# Side-chain swaps in a nanobody designed against an HPr family phosphocarrier protein

The target is an HPr family phosphocarrier protein from *Glycomyces*.

Target sequence: MAERRVKVTTEVGIQARPATVFVETAAQSAGEVFIAKTDGERHDAKSILQVLVLDVRPGDEIVLTGDDEDVLDRLAALVSASGTTGEHAGAEDGRDFADIDER

Starting nanobody, numbered sequentially rather than by an antibody scheme: QVQLQESGGGLVQAGGSLRLSCAASGRTSSIRIMAWFRQTPGKEREFVAAIDLYNGETLYADSVKGRLTISRGNAKNTVSLQMNVLKPDDTAVYYCAALELTYDYRPLYWGQGTQVTVSS

A model of the two together, with the target as the first chain:
């Protein structure tokens, strides 16, 4: 399997609409696609629930793994490109359902 | 906008079962995920279970795995939580939550909660 290490630079990380686009892109691979935070367990990148629970934030480093290098490259680009307009909109409002920091 | 209504809470003896239900009403077309959380007095709200309404995938907290089952209900935007082999530690207010994924942020809608009390 090929591997890509990517620093997440999008304003919201992999959440909400970007998470939906990420998962749909991963689903274009015929083989498995995995996502992990550095030193973390692998999660199924084709699962919206597992991607959301991972709670990828701006500044996190993730590892993408799979056999389809074009899909991996597109996934890497998604986390570097989404939400790039203007100043940061501020912290995400509300609480994540995945038991992550409630601040 | 979106209103969530829980039902099915109550008093049950340890080892018993309850089935909670949650129905979403209002502008529900964008809801992708529904979930259950629970809270005991003096503690933070904790995740229990979630389900993807589009494909049926589920996810569970380790503390409830194998005992609690989230499923989609018969009515649109309805979920249930089947709770088996209940323990006193499961005593809590159970909250239904719904999540939209069509915005750049994740608005989480909450119900008012239903009390589950498990006596030993």
């Amino acid at each position: 399997m090929a591997e890509r290490r990517v620093k997440v630079t999008t304003e919201v990380g992999i959440q909400a609409r970007p998470a939906t686009v990420f998962v749909e892109t991963a689903a274009q691979s015929a083989g498995e696609v995995f996502i992990a935070k550095t030193d973390g367990e692998r999660h199924d990148a084709k699962s919206i629930l597992q991607v959301l629970v991972l709670d990828v934030r701006p500044g996190d480093e993730i590892v993408l793994t799979g056999d389809d290098e074009d899909v991996l490259d597109r996934l890497a680009a998604l986390v570097s490109a989404s939400g790039t307009t203007g100043e940061h909109a501020g912290a995400e409002d509300g609480r994540d359902f995945a038991d992550i920091d409630e601040r | 906008q979106v209103q969530l209504q829980e039902s099915g809470g109550g008093l049950v003896q340890a080892g018993g079962s309850l089935r909670l239900s949650c129905a979403a009403s209002g502008r529900t077309s964008s809801i992708r995920i529904m979930a259950w959380f629970r809270q005991t007095p003096g503690k933070e709200r904790e995740f229990v279970a979630a389900i993807d309404l589009y494909n049926g995938e589920t996810l569970y907290a380790d503390s409830v795995k194998g005992r609690l089952t989230i499923s989609r209900g018969n009515a649109k935007n309805t979920v249930s939580l089947q709770m088996n082999v209940l323990k006193p530690d499961d005593t809590a207010v159970y909250y239904c939550a719904a999540l939209e994924l069509t915005y750049d942020y994740r608005p989480l809608y909450w119900g008012q909660g239903t009390q589950v009390t498990v006596s030993s």

All structures here are computed models, and the binding outcomes are predictions drawn from them rather than measurements.

## 1. Positions 32, 52, 57 and 106

The first variant changes the binder's arginine 32 to glycine, aspartate 52 and glutamate 57 to arginine, and arginine 106 to alanine. Arg32 grazes target Ile48, Asp52 and Glu57 lie against target Leu49, and Glu57 hydrogen-bonds to target Ser47. Arg106 meets target Gln15 and forms a salt bridge with target Asp55.

The predicted affinity trails that of the starting design, which remains the running best. No reliable pose emerges. Two charge reversals and a removed salt bridge are plausible causes, but cannot be separated.

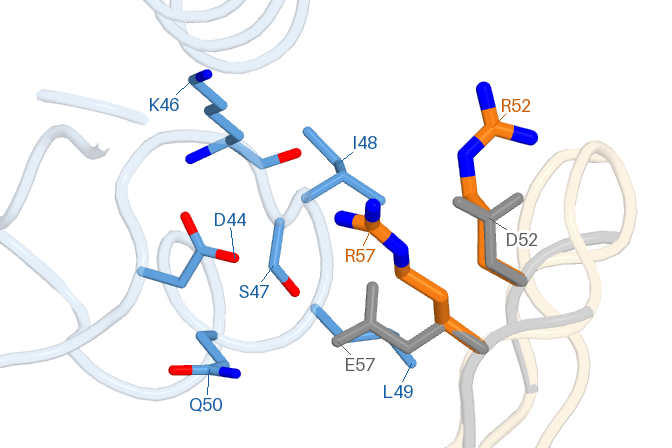
Aspartate 52 and glutamate 57 to arginine, laid onto the earlier pose near target Ser47, Ile48 and Leu49, with old side chains gray, new ones orange and target residues blue. Throughout, dashed lines are the polar contacts of just the one model drawn; the description keeps to bonds found in a majority of the models.

## 2. Positions 30 and 100

Serine 30 changes to asparagine in CDR1, and glutamate 100 to aspartate in CDR3. Neither original residue touches the target consistently.

According to the structural model, the pair increases binding, and both swaps are carried forward. The new residues also lack steady contacts, but the pose shifts and binder Leu101 gains packing against target Thr20. The benefit is probably indirect.

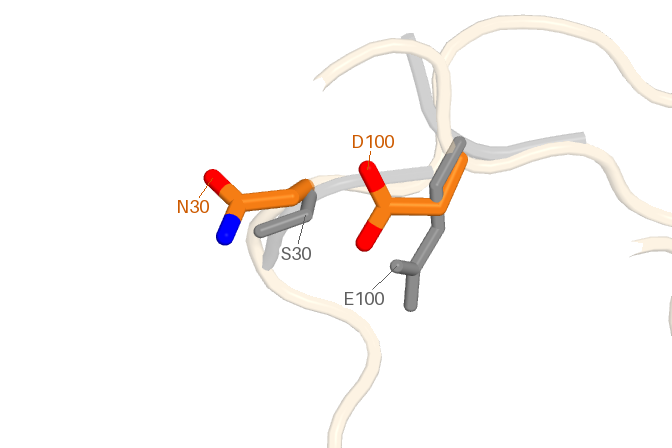
Serine 30 to asparagine and glutamate 100 to aspartate, with no target residue close enough to draw.

## 3. Position 54

Tyrosine 54 to phenylalanine removes a hydroxyl from a CDR2 residue with no stable target contact.

For this variant, binding probably persists about unchanged, and the running best stands. Although the pose shifts, Phe54 likewise finds no partner, suggesting that the hydroxyl contributes little.

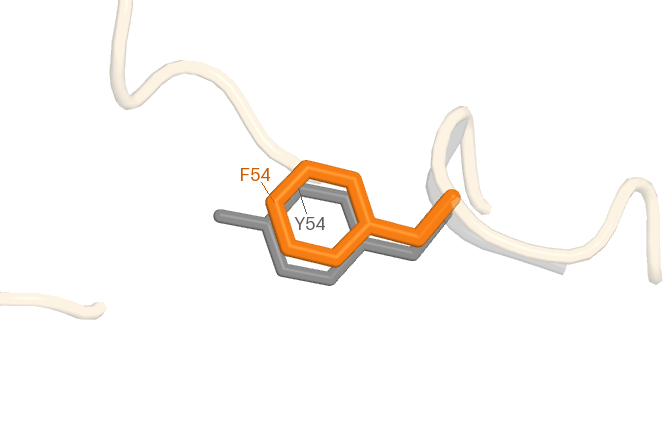
Tyrosine 54 to phenylalanine, with no target residue in range.

## 4. Positions 51 and 57

In CDR2, isoleucine 51 changes to phenylalanine and glutamate 57 to tyrosine. Ile51 only brushes target Leu49, while Glu57 rests on it and hydrogen-bonds to target Ser47.

With these swaps, predicted binding suffers greatly, and both are dropped. The model cannot place the binder with confidence. Two aromatic rings may crowd the loop, or the glutamate's hydrogen bond may be missed.

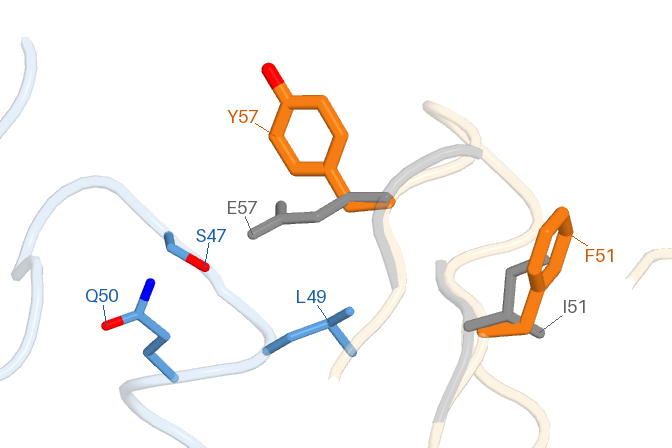
Isoleucine 51 to phenylalanine and glutamate 57 to tyrosine, laid onto the earlier pose beside target Ser47, Leu49 and Gln50.

## 5. Positions 33, 52, 57 and 104

Isoleucine 33 and aspartate 52 change to threonine, glutamate 57 to aspartate, and aspartate 104 to serine. The first three contact target Leu49, Glu57 also bonds to target Ser47, and Asp104 forms a salt bridge with target Arg17.

The variant is expected to engage the target far less strongly than the running best, and is discarded. It has no dependable pose. Reduced hydrophobic cover over target Leu49 and loss of the charge pairing could both contribute.

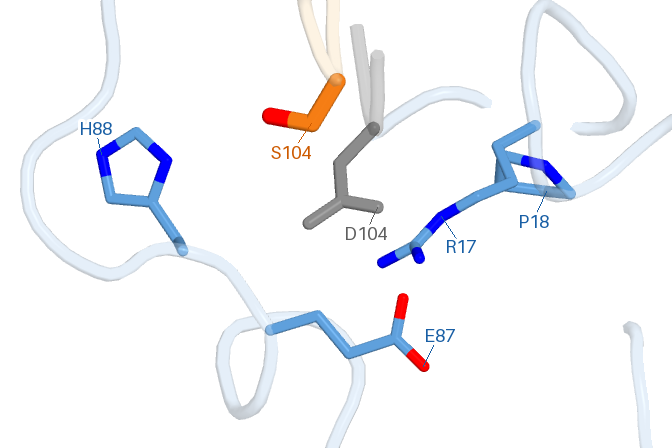
Aspartate 104 to serine, laid onto the earlier pose near target Arg17 and Pro18.

## 6. Positions 32, 50, 102 and 107

The swaps are arginine 32 to valine, alanine 50 to phenylalanine, threonine 102 to tyrosine and proline 107 to histidine. The first three lightly touch target Ile48, Leu49 and Arg17, respectively, while Pro107 has no steady partner.

The computed effect on binding is strongly detrimental, and none is kept. No convincing complex forms. Bulkier residues may not fit where the originals already graze the target, though no single swap can be blamed.

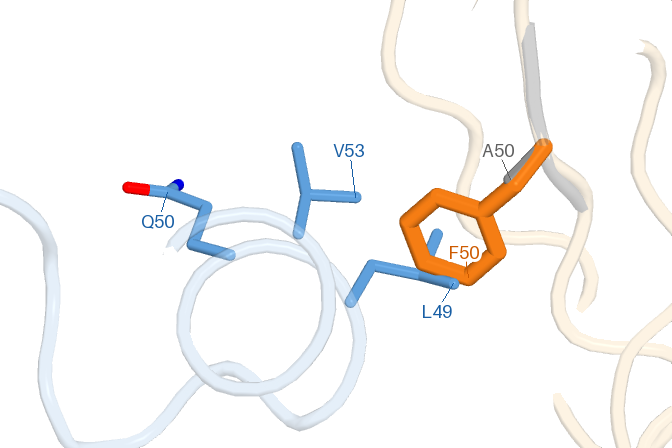
Alanine 50 to phenylalanine, laid onto the earlier pose beside target Leu49, Gln50 and Val53.

## 7. Positions 51 and 105

Isoleucine 51 changes to proline and tyrosine 105 to aspartate. Both make marginal contacts, Ile51 with target Leu49 and Tyr105 with target Val12 and Ala16.

The predicted affinity falls far below that of the running best, which is retained. The binder's placement becomes uncertain. Proline may distort the CDR2 backbone, or aspartate may be ill suited to nonpolar neighbors.

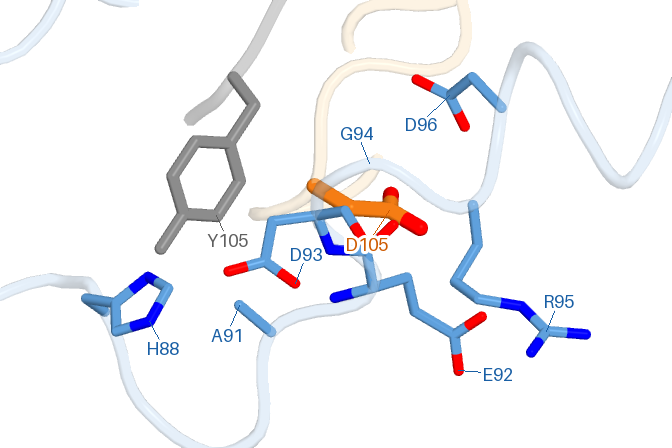
Tyrosine 105 to aspartate, laid onto the earlier pose near target His88 and the stretch from Ala91 to Asp96.

## 8. Position 50

Alanine 50 to glycine removes a methyl group at the start of CDR2, where the binder just reaches target Leu49.

In the model, this swap increases binding, and it joins the running best. Gly50 still grazes target Leu49, while binder Asp52 and Glu57 stop packing against it. The contacts do not explain the gain, although extra room or backbone freedom might.

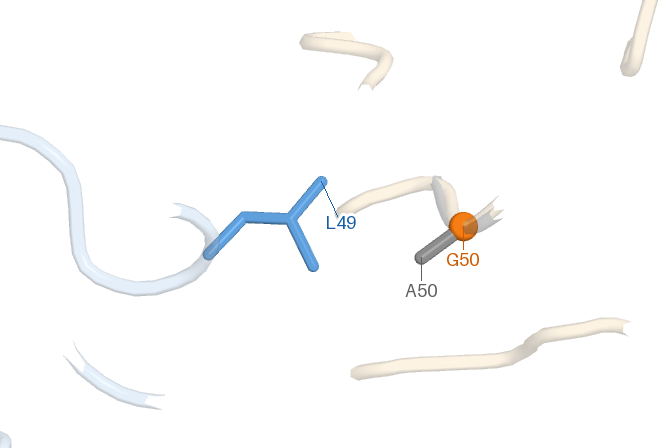
Alanine 50 to glycine beside target Leu49.

## 9. Positions 32, 52, 101 and 104

Arginine 32 changes to lysine, aspartates 52 and 104 to glutamate, and leucine 101 to asparagine. Arg32 skims target Ile48, Asp52 skims target Ile48 and Leu49, and Asp104 pairs with target Arg17. Leu101 nestles among target Ala16, Thr20, Ile48 and Leu52, and its backbone hydrogen-bonds to that of target Arg17.

Binding probably deteriorates sharply, and the variant is set aside. No trustworthy pose is found. Three swaps preserve charge, so the polar asparagine in a largely hydrophobic site is the leading suspect, although it is not tested alone.

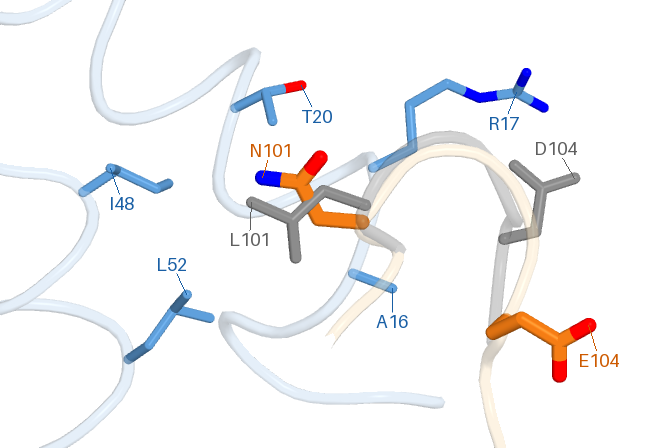
Leucine 101 to asparagine and aspartate 104 to glutamate, laid onto the earlier pose near target Ala16, Arg17, Thr20, Ile48 and Leu52.

## 10. Positions 29, 58, 99 and 106

The swaps are serine 29 to phenylalanine, threonine 58 to isoleucine, leucine 99 to methionine and arginine 106 to proline. Ser29 has no steady contact, Thr58 brushes target Leu49, and Leu99 lies against target Leu52 and Phe97. Arg106 hydrogen-bonds to target Gln15 and also contacts target Arg95 and Asp96.

Modeled binding improves, and all four swaps are carried forward. Phe29 and Ile58 add no contacts, Met99 keeps only target Leu52, and Pro106 exchanges the arginine's partners for target Val12. Proline may stiffen CDR3 while supplying a nonpolar contact, but the credit belongs to the group.

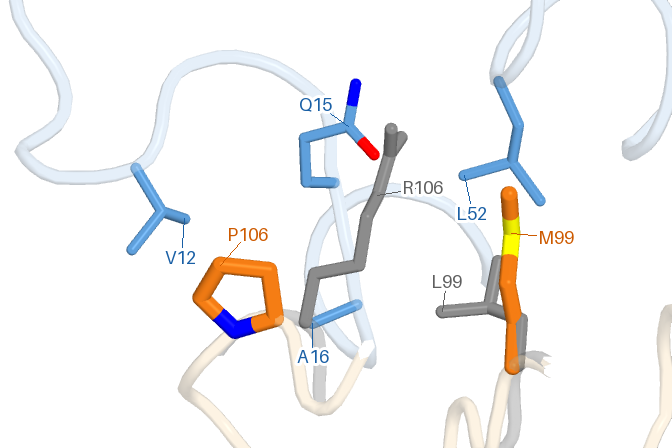
Arginine 106 to proline and leucine 99 to methionine, with target Val12, Gln15, Ala16 and Leu52.

## 11. Position 54

Tyrosine 54 to phenylalanine is now made in the updated running best, where Tyr54 still has no steady target contact.

The variant is predicted to engage the target about as strongly as the running best, so tyrosine stays. Phe54 again has no partner. Binder Glu57 regains packing on target Leu49 while binder Arg32 loses it on target Ile48, changes that may offset each other.

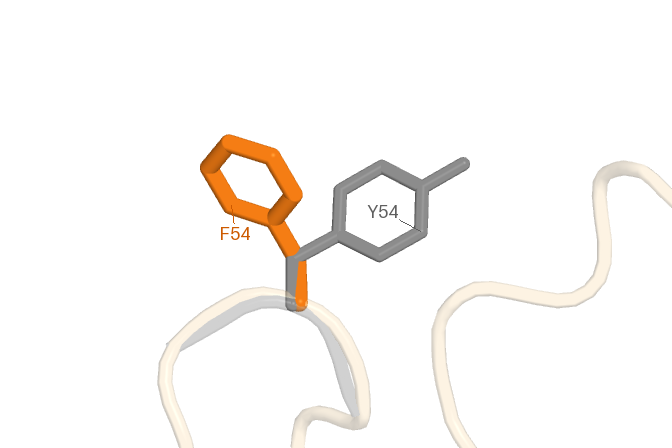
Tyrosine 54 to phenylalanine, with no target residue near enough to show.

## 12. Position 101

Leucine 101 changes to tyrosine. This CDR3 leucine sits among target Ala16, Thr20, Ile48 and Leu52, with a backbone hydrogen bond to target Arg17.

The predicted effect is severely detrimental, and leucine is retained. The pose shifts, Tyr101 merely grazes target Glu24, and binder Pro106 leaves target Val12. The site seems to need leucine's size and nonpolar shape, which a long, hydroxyl-tipped ring cannot match.

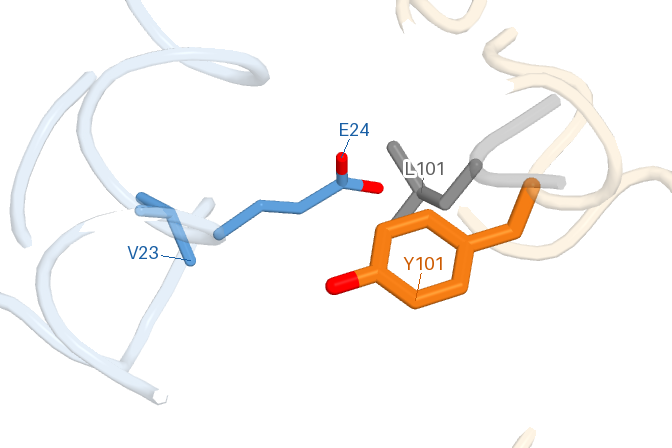
Leucine 101 to tyrosine, with target Val23 and Glu24.

## 13. Positions 54 and 107

Tyrosine 54 to phenylalanine is combined with proline 107 to arginine. Tyr54 has no consistent partner, and Pro107 lightly touches target Ala16.

The computed affinity lags far behind that of the running best, and neither swap is kept. Neither new residue holds a target contact. In the shifted pose, binder Glu57 gains target Leu49 and Gln50, but binder Arg32, Ile33 and Leu101 lose, respectively, target Ile48, Leu52 and the backbone bond to Arg17. Since the Phe54 swap alone is about neutral, the loss points to Arg107, perhaps because proline holds CDR3 in shape.

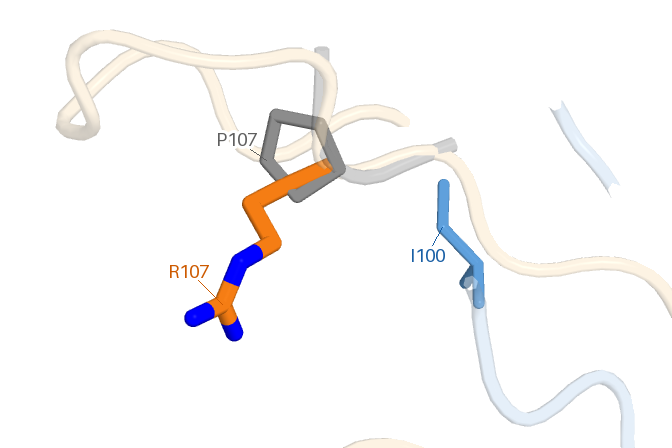
Proline 107 to arginine, with target Ile100.

## 14. Positions 52, 59, 101 and 107

Aspartate 52 changes to asparagine, leucine 59 to tyrosine, and both leucine 101 and proline 107 to valine. Asp52 borders target Ile48 and Leu49, and Leu59 covers target Leu49, Gln50 and Val53. Leu101 fills the site between target Ala16, Thr20, Ile48 and Leu52, and Pro107 grazes that alanine.

According to the model, binding decreases greatly, so the running best stands. The pose is unresolved. Reshaping both leucine contacts at once may be too disruptive, although the other swaps could share responsibility.

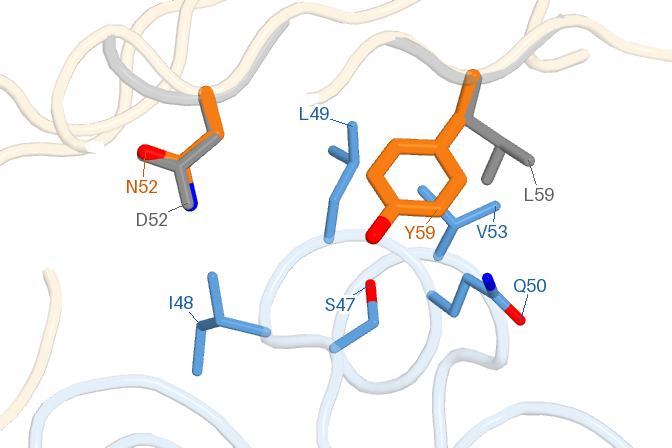
Leucine 59 to tyrosine and aspartate 52 to asparagine, laid onto the earlier pose near target Ile48, Leu49, Gln50 and Val53.

## 15. Position 59

Leucine 59 to serine places a small polar residue where the binder covers target Leu49, Gln50 and Val53.

Binding probably deteriorates markedly, and the swap is dropped. The binder adopts a different pose, with Ser59 keeping only target Leu49. Serine is likely too short and polar to cover this helical surface.

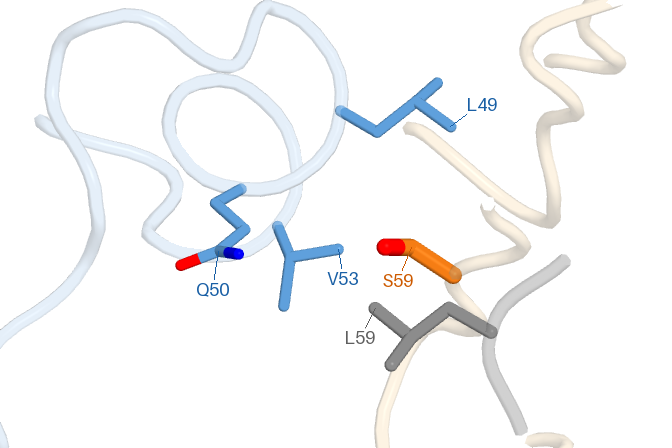
Leucine 59 to serine, with target Leu49, Gln50 and Val53.

## 16. Position 52

Aspartate 52, which makes only glancing contact with target Ile48 and Leu49, changes to tryptophan.

Predicted binding suffers badly, and aspartate is kept. Trp52 packs against both target residues, but binder Arg32 loses target Ile48, and binder Ile33 and Leu101 lose target Leu52. The ring may wedge the surfaces apart, and the aspartate's own polar role may also be missed.

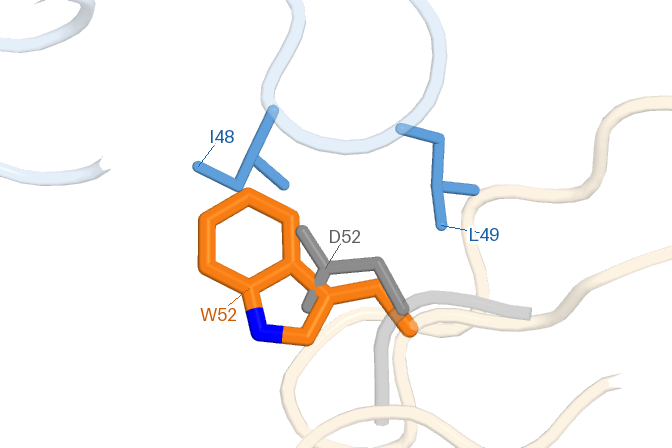
Aspartate 52 to tryptophan, with target Ile48 and Leu49.

## 17. Position 52

Aspartate 52 to isoleucine offers the neighboring target Ile48 and Leu49 a compact hydrophobic partner.

This variant is expected to engage the target much less strongly than the running best, and is not adopted. No credible pose is obtained. Bulk alone therefore seems an incomplete explanation. Every variant replacing Asp52 is predicted to bind less well, so its short, charged side chain may support CDR2.

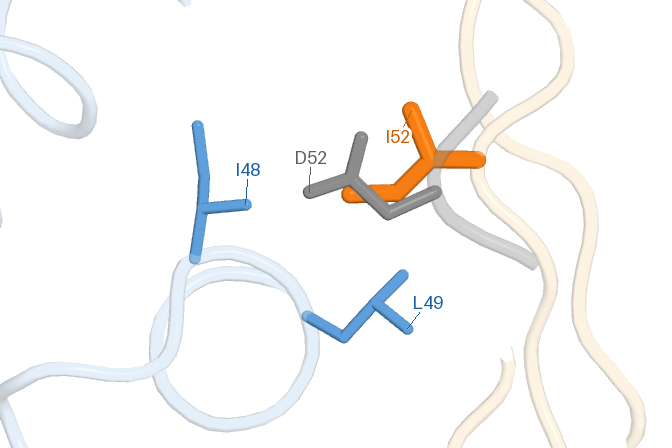
Aspartate 52 to isoleucine, with target Ile48 and Leu49.

## The resulting design and what the target favors

The overall best is variant 10, which carries Phe29, Asn30, Gly50, Ile58, Met99, Asp100 and Pro106. It is predicted to bind far better than the starting design, with moderate confidence in the modeled interface.

Final sequence: QVQLQESGGGLVQAGGSLRLSCAASGRTFNIRIMAWFRQTPGKEREFVAGIDLYNGEILYADSVKGRLTISRGNAKNTVSLQMNVLKPDDTAVYYCAAMDLTYDYPPLYWGQGTQVTVSS

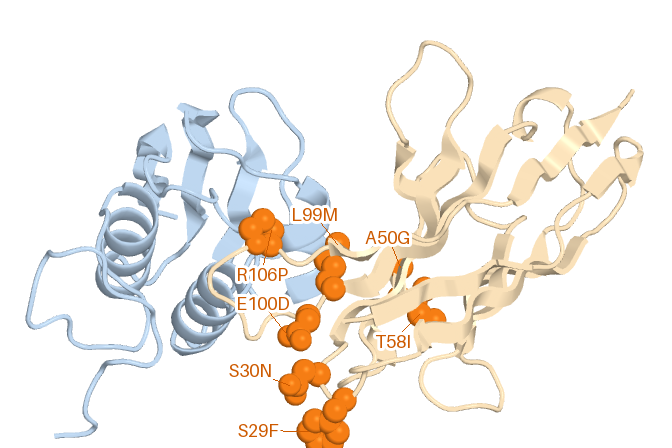
The final complex, with the target pale blue, the binder pale orange and side chains that differ from the start as orange spheres.

The predictions favor aliphatic side chains over the target's helical patch of Ile48, Leu49, Leu52 and Val53. Binder Leu101 and Leu59 have the clearest support, with Ile33, Met99, framework Phe47 and Arg32 completing the cover, and Pro106 meeting target Val12. Polar contacts center on target Arg17, which takes backbone hydrogen bonds from binder Leu101 and Tyr103 and a salt bridge from Asp104. Binder Glu57 hydrogen-bonds to target Ser47.

Around these contacts, the models prefer glycine at binder position 50, aspartate at 52 and proline at 107, while accepting either tyrosine or phenylalanine at 54. They disfavor a large aromatic at 101, a small polar residue at 59 and hydrophobic replacements at 52, even where these add local packing.